Client: How does a binder grip a surface made mostly of loops, where prolines and aromatic rings lie among charges of both signs? That is the problem at this site on a cupin domain protein from Alphaproteobacteria. The binder is a nanobody, numbered sequentially along its chain.

Target: MPFPKFFADLPELDAPFDPAAVTARAIAGPEALAVFFEIHQDTSIAPHSHGDQWGMVIDGELHLKLEGEPRIFHPGESYDIPAGTVHSAFIPAGTRLLDVFAEPDRYKVKRG

Starting nanobody: EVQLVESGGGLVQAGGSLRLSCVASGITIENVQLAWYRQPPGNERDWVATIFRRDLTYADSVKGRFTVSRDNAKNTLYLQMNSLEPEDTATYYCWDSLYNIWGQGTLVTVSS

The two are predicted to dock like this:
């Protein structure tokens, strides 16, 4: 199922992904950034780390590797990525994710 | 078109240092996740380091010896490699998250 129609009013993020491959819209507060990802093309995320992140799969699947330990997450399953944890991912086309970052400036809002 | 061009590789003795450069064109690197990978002779490509904004992440095998950085004005990614060991011998590649583009690589040979 697609995200609700009112999500179109949420600001898009200037995330480091090809906009043809990934759409990212957010609700930002002073303490956190909640991001709704739509994956249009198979997307790979290089190993990296940052502040605390929690997320869940809304639809599709997430192939997440945490400190070298792979796992596939299915709709309704959540993943907790503590600050400093090296992680990488593969996300098949058709996947929708909700990710929440404890760093409210993790990604910038697109201008325009 | 987006291009990444690595340079700075060469022959160095164990314990030595090298600085690799990756010059980007067709893309502004300031808000892009960038990574260094390396391919040892006869082996698969291994992740080395990732940089996105203020977040720096390193593979365990290079922590404390390698430093990734960028110069936004020169649109260039760097890898400072110190205390080099023979197992660091590899072709080093840079990679960008926005278009999933690889450079052609630069060879580093560390002699014992």
């Amino acid at each position: 199922m697609p995200f609700p129609k009112f999500f179109a009013d949420l600001p898009e993020l200037d995330a480091p992904f090809d906009p043809a491959a990934v759409t990212a819209r957010a609700i930002a507060g002073p303490e956190a950034l909640a991001v709704f990802f739509e994956i249009h093309q198979d997307t790979s995320i290089a190993p990296h780390s940052h502040g605390d992140q929690w997320g869940m799969v809304i639809d599709g699947e997430l192939h997440l590797k945490l400190e070298g330990e792979p796992r596939i997450f299915h709709p309704g399953e959540s993943y907790d990525i503590p600050a400093g944890t090296v992680h990488s991912a593969f996300i098949p086309a058709g996947t929708r994710l909700l990710d929440v970052f404890a760093e409210p400036d993790r990604y910038k809002v697109k201008r325009g | 078109e987006v291009q990444l061009v690595e340079s700075g590789g060469g022959l160095v003795q164990a314990g030595g240092s090298l600085r690799l450069s990756c010059v980007a064109s067709g893309i502004t690197i300031e808000n892009v996740q960038l990574a260094w990978y390396r391919q040892p002779p006869g082996n698969e490509r291994d992740w080395v380091a990732t940089i996105f904004r203020r977040d720096l992440t390193y593979a365990d095998s290079v922590k404390g010896r390698f430093t990734v950085s960028r110069d936004n004005a020169k649109n260039t990614l760097y890898l400072q490699m110190n205390s080099l060991e023979p197992e660091d011998t590899a072709t080093y590649y840079c990679w960008d998250s926005l278009y999933n583009i690889w450079g052609q690589g630069t060879l580093v040979t560390v002699s014992s």

Consultant: Any polar group buried there gives up water and needs a partner in return, so shape and chemistry have to match together. All the structures and binding effects we discuss are a model's predictions, presumably reasonable guesses, and none is measured. Each candidate is one edit to the template, meaning the best design so far.

Client: The nanobody's Phe52, in CDR2, rests against the target's Pro16, Arg106 and Tyr107. How does F52M bind compared with the template?

Consultant: More weakly, by prediction, and it has no reliable docked position. Methionine is hydrophobic too, but its flexible chain probably substitutes poorly for a flat ring.

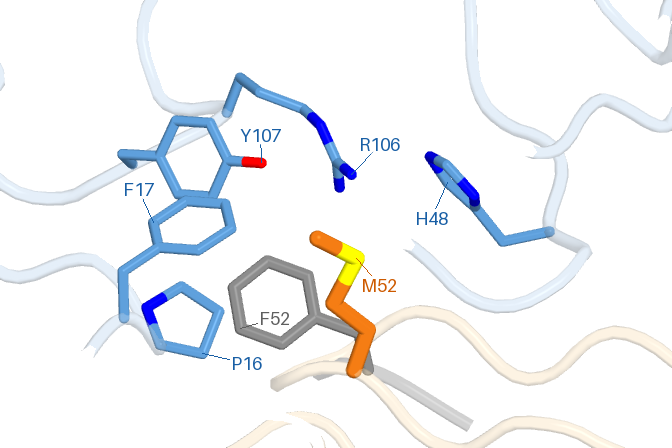
F52M near the target's Pro16, Arg106 and Tyr107, with the old side chain gray, the new one orange and target residues blue. Dashes in these pictures mark polar contacts in a single prediction; some don't hold up in repeat predictions, and the text doesn't count them.

Client: Is F52N, at that same ring, harmful or helpful?

Consultant: Very harmful, the model suggests, and the binder's placement is uncertain. A short polar amide likely covers little of the surface that phenylalanine covers.

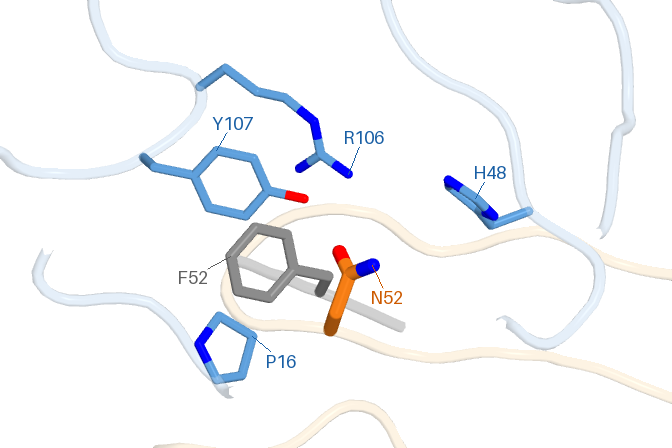
F52N with the target's Pro16, His48, Arg106 and Tyr107.

Client: Is F52V a gain or a loss?

Consultant: A large predicted loss, again without a dependable complex. Valine is nonpolar but short, so reach and shape seem to matter as well as hydrophobicity.

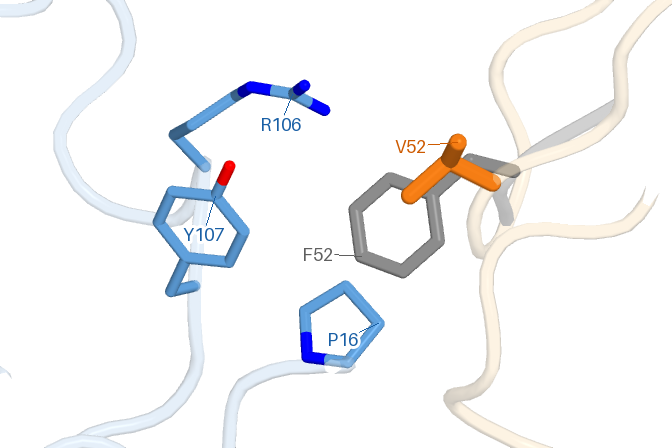
F52V with the target's Pro16, Arg106 and Tyr107.

Client: Thr57 in CDR2 lies against the target's His48 and Val86 and hydrogen-bonds to Ser49, including its backbone. Should T57P go into affinity maturation?

Consultant: No, it is expected to undermine binding severely, and no convincing arrangement emerges. Proline has neither a hydroxyl nor a backbone NH, so it plausibly disrupts the pairing with Ser49.

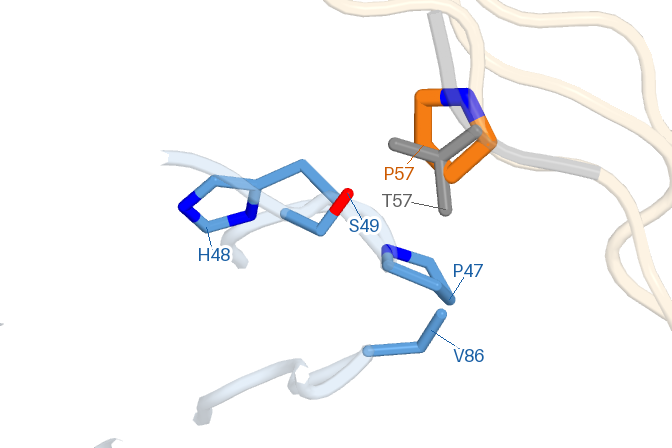
T57P beside the target's His48, Ser49 and Val86.

Client: Leu98 in CDR3 touches the target's Phe17 and shares a main-chain hydrogen bond with Asp18. Would L98K count as affinity-maturing?

Consultant: Yes, computed affinity rises, and this candidate becomes the template. Lysine keeps both contacts and adds a salt bridge to the target's Asp14. Its hydrocarbon stem can apparently do leucine's job while its charged tip suits this acidic loop.

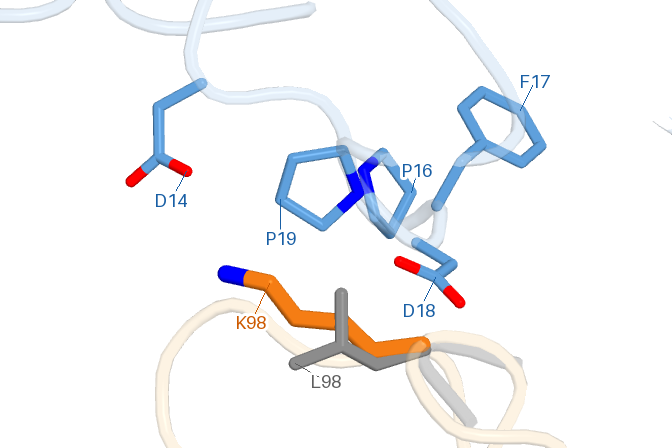
L98K among the target's Asp14, Phe17 and Asp18.

Client: Asp55 in CDR2 touches the target's His50 and forms a salt bridge with Arg106, but also sits near the like-charged Glu103. How does D55L compare?

Consultant: It is predicted to bind far more weakly, with no trustworthy placement. Leucine removes any repulsion from Glu103, but losing the partner for Arg106 probably costs much more.

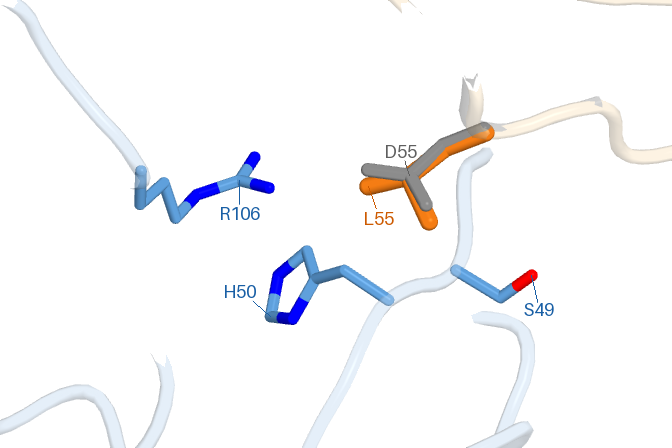
D55L laid onto the template's pose, near the target's His50 and Arg106.

Client: Does D55Y help or harm there?

Consultant: It does great harm in the model, which leaves the docking unresolved. Tyrosine offers a ring and a hydroxyl, yet neither seems to replace the negative charge.

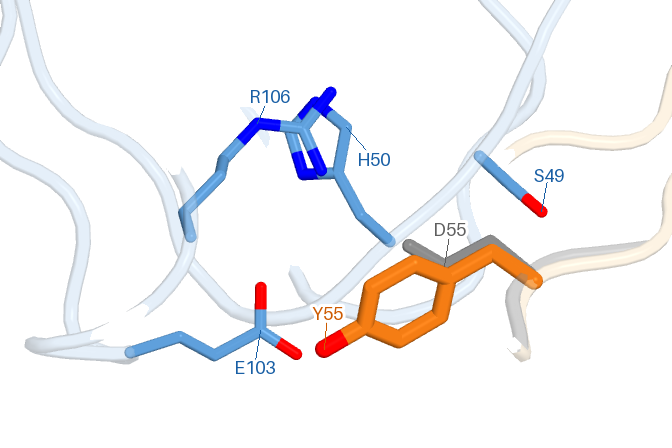
D55Y laid onto the template's pose, near the target's His50, Glu103 and Arg106.

Client: Back at Thr57, beside the target's His48, Ser49 and Val86, is T57H a gain or a loss?

Consultant: A heavy loss, as computed, with no settled binding mode. Histidine can hydrogen-bond, but its ring may fit badly where compact threonine sits.

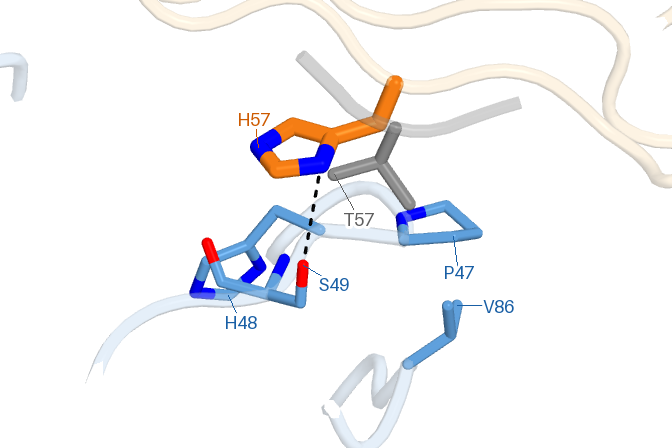
T57H beside the target's His48, Ser49 and Val86.

Client: Thr50 in CDR2 hydrogen-bonds to the backbone of the target's Pro47 and leans on His48. Does T50R belong in the maturation round?

Consultant: No, predicted binding falls sharply and the complex is poorly defined. A long, charged arginine likely has too little room so close to the target's backbone.

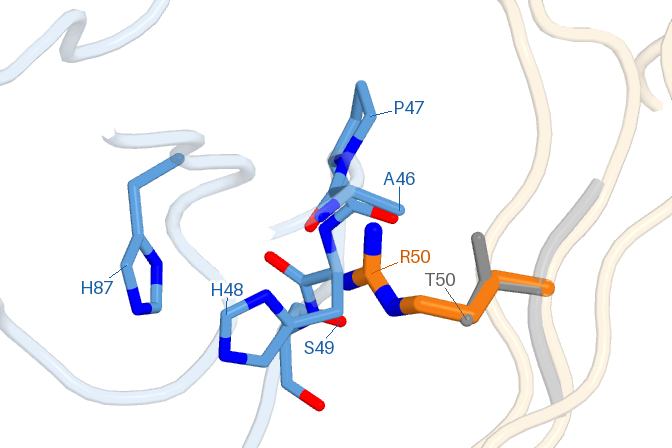
T50R laid onto the template's pose, near the target's Pro47, His48 and His87.

Client: Tyr99 in CDR3 makes no lasting contact with the target. Does Y99F mature affinity?

Consultant: No, modelled affinity stays about flat, so tyrosine stays. Phenylalanine makes no lasting contact either, which suggests the hydroxyl contributes little in this template.

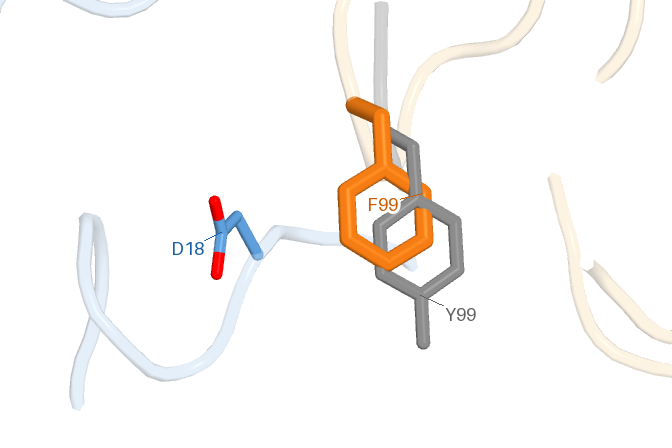
Y99F with the target's Asp18.

Client: Leu56 in CDR2 only grazes the target's Ser49. How does L56K bind?

Consultant: Much as the template does, by prediction, so it is not kept. Lysine also just brushes Ser49, and its charge appears to find no partner.

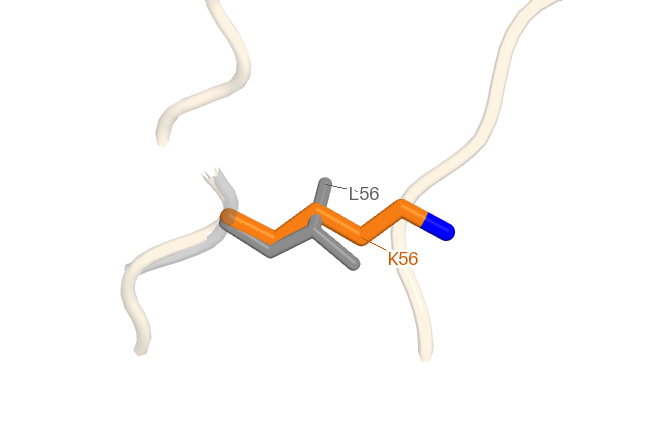
L56K, with no target residue close enough to be drawn.

Client: In this template, the binder's Phe52 sits against the target's Pro16 and Tyr107. Is F52Q harmful or helpful?

Consultant: Harmful, according to the model. Glutamine only skims those two, along with the target's His48 and Arg106. The binder's Gln33 gains a hydrogen bond to the backbone of the target's Ala46, but that apparently cannot make up for the missing ring.

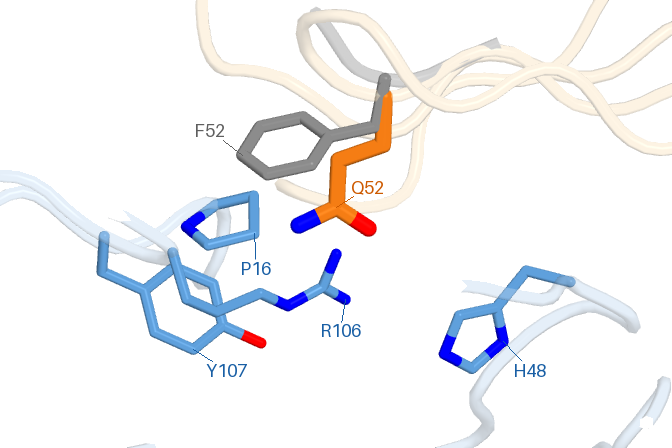
F52Q with the target's Pro16, His48, Arg106 and Tyr107.

Client: Ser97 in CDR3 hydrogen-bonds to the backbone of the target's Pro16. Is S97G a gain or a loss?

Consultant: A predicted gain, and it joins L98K in the template. Glycine gives up that bond and hardly meets Pro16. However, the binder's Gln33 now bonds to the backbone of the target's Ala46, and the binder's Tyr99 settles against the target's Asp18. A smaller, more flexible residue may let its neighbours seat better.

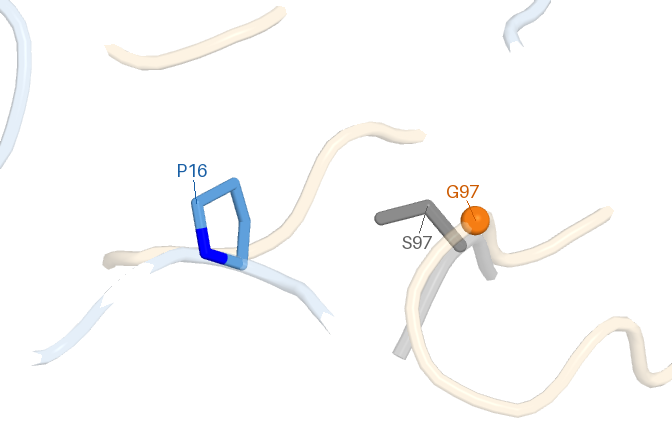
S97G next to the target's Pro16.

Client: Asn100 in CDR3 has no persistent contact with the target. Should N100Q go into maturation?

Consultant: Yes, it is expected to boost binding, and the template takes it up. Glutamine lies against the target's Ser44 and hydrogen-bonds to its backbone. One extra methylene probably brings the amide within reach of that strand.

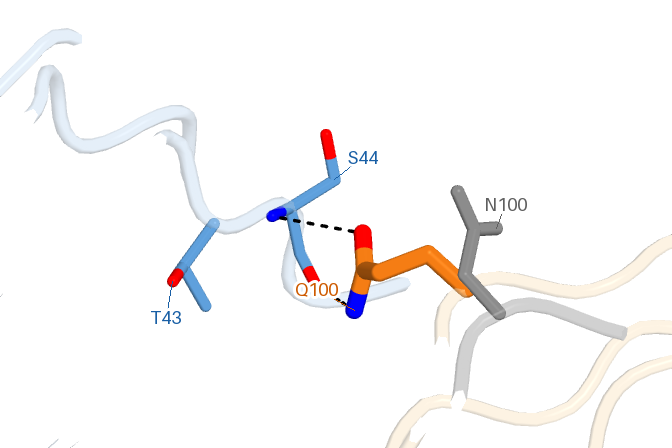
N100Q beside the target's Thr43 and Ser44.

Client: The binder's Asp55 still pairs with the target's Arg106. Would D55E be affinity-maturing?

Consultant: No, computed affinity hardly moves, and aspartate stays. Glutamate keeps the salt bridge but comes near the target's Glu103. The binder's Thr50 also loses its packing on His48, and its Arg54 loses a salt bridge to Asp105. Set beside leucine and tyrosine, this suggests that charge matters more here than length.

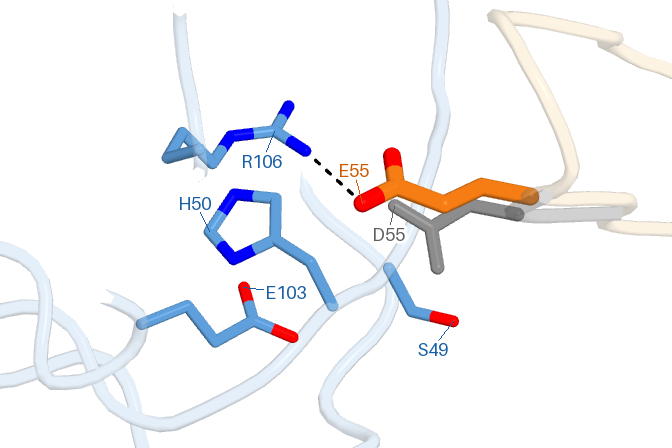
D55E near the target's Glu103 and Arg106.

Client: Arg53 in CDR2 hydrogen-bonds to the backbone of the target's Asp105 and Arg106. How does R53Y compare?

Consultant: It is modelled to bind about equally well and is not adopted. Tyrosine instead rests on the target's Lys108 and bonds to its backbone, while the binder's Lys98 does likewise with the target's Ala15. In exchange, the binder's Asn31 loses its bond to Asp14, and its Arg54 and Asp55 lose their salt bridges. The changes seem to cancel, so the bridge to Arg106 is not indispensable in every setting.

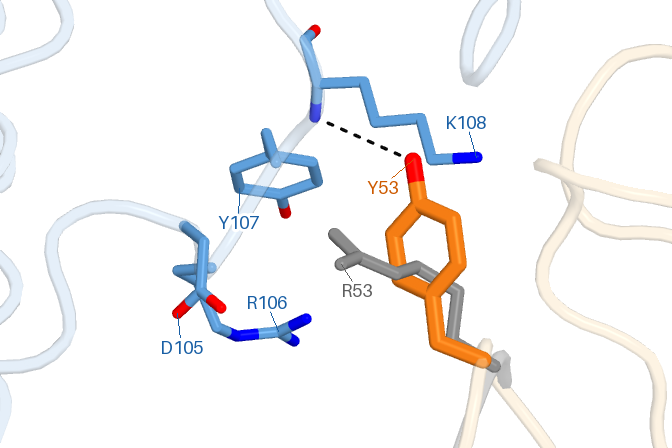
R53Y with the target's Asp105, Arg106 and Lys108.

Client: The binder's Phe52 now contacts the target's Pro16, Arg106 and Tyr107. Does F52Y help or harm?

Consultant: Neither, by prediction, so phenylalanine remains. Tyrosine keeps all three contacts. Since every nonaromatic replacement does worse, the ring is probably what counts.

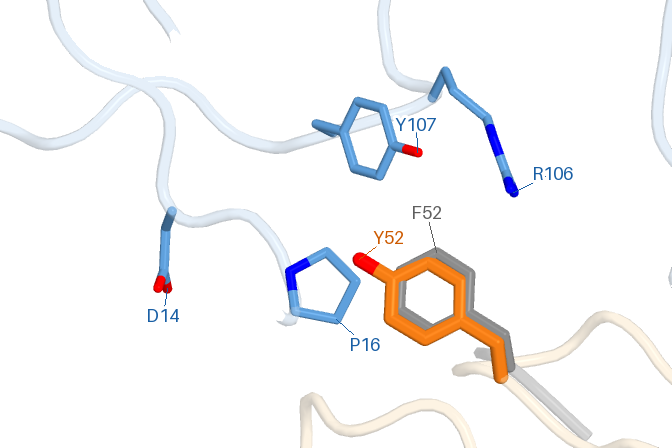
F52Y with the target's Pro16, Arg106 and Tyr107.

Client: The binder's Thr57 still touches the target's His48 and Val86 and bonds to the Ser49 backbone. Is T57Y a gain or a loss?

Consultant: A predicted loss. Tyrosine keeps the bond and lies on His48 and Ser49, but leaves Val86. The binder's Gln100 picks up the target's Thr43, while its Asn31, Trp47 and Thr50 lose contacts with Asp14, Val86 and His48, respectively. The bulky ring may shift the whole binder, although it is tolerated better than histidine, which these contacts do not explain.

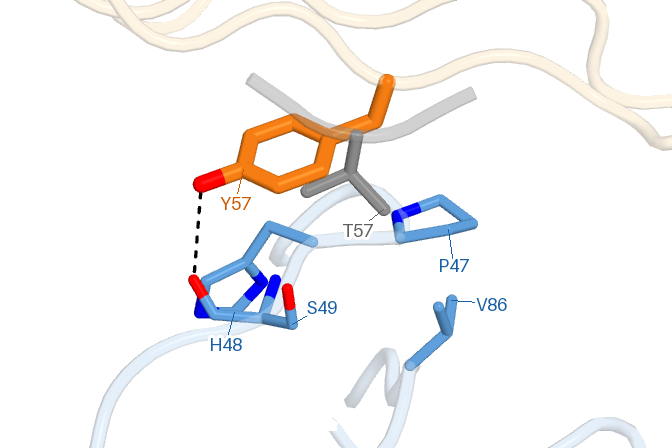
T57Y beside the target's His48, Ser49 and Val86.

Client: Which design comes out best overall?

Consultant: The one carrying L98K, S97G and N100Q, all in CDR3. It is predicted to bind far better than the starting nanobody, with a confidently modelled interface. Its Lys98 lies along the target's Pro16, Phe17 and Asp18 without the earlier salt bridge to Asp14, so charge may be only part of that edit's benefit.

Final nanobody: EVQLVESGGGLVQAGGSLRLSCVASGITIENVQLAWYRQPPGNERDWVATIFRRDLTYADSVKGRFTVSRDNAKNTLYLQMNSLEPEDTATYYCWDGKYQIWGQGTLVTVSS

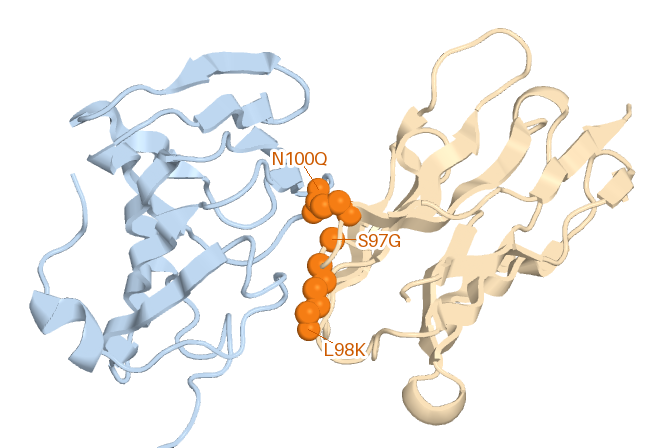
The final complex, with the target pale blue, the binder pale orange and the side chains that differ from the start as orange spheres.

Client: So what does this target want from a binder?

Consultant: In CDR2, the predictions favor an aromatic ring at 52 against the target's Pro16, Arg106 and Tyr107, and an acid at 55 facing Arg106. They favor compact threonines at 50 and 57, bonding to the target's backbone at Pro47 and Ser49. The binder's Asn31, Gln33, Trp47, Arg54 and Trp95 also make contacts, but no candidate tests them.

In CDR3, they favor glycine at 97, a long, positively tipped side chain at 98 along the acidic loop, and an amide at 100 long enough to reach the target's Ser44. Binder positions 53, 56 and 99 each tolerate the one alternative tried. The predictions argue against nonaromatic residues at 52, uncharged hydrophobic ones at 55, arginine at 50, and proline or bulky rings at 57.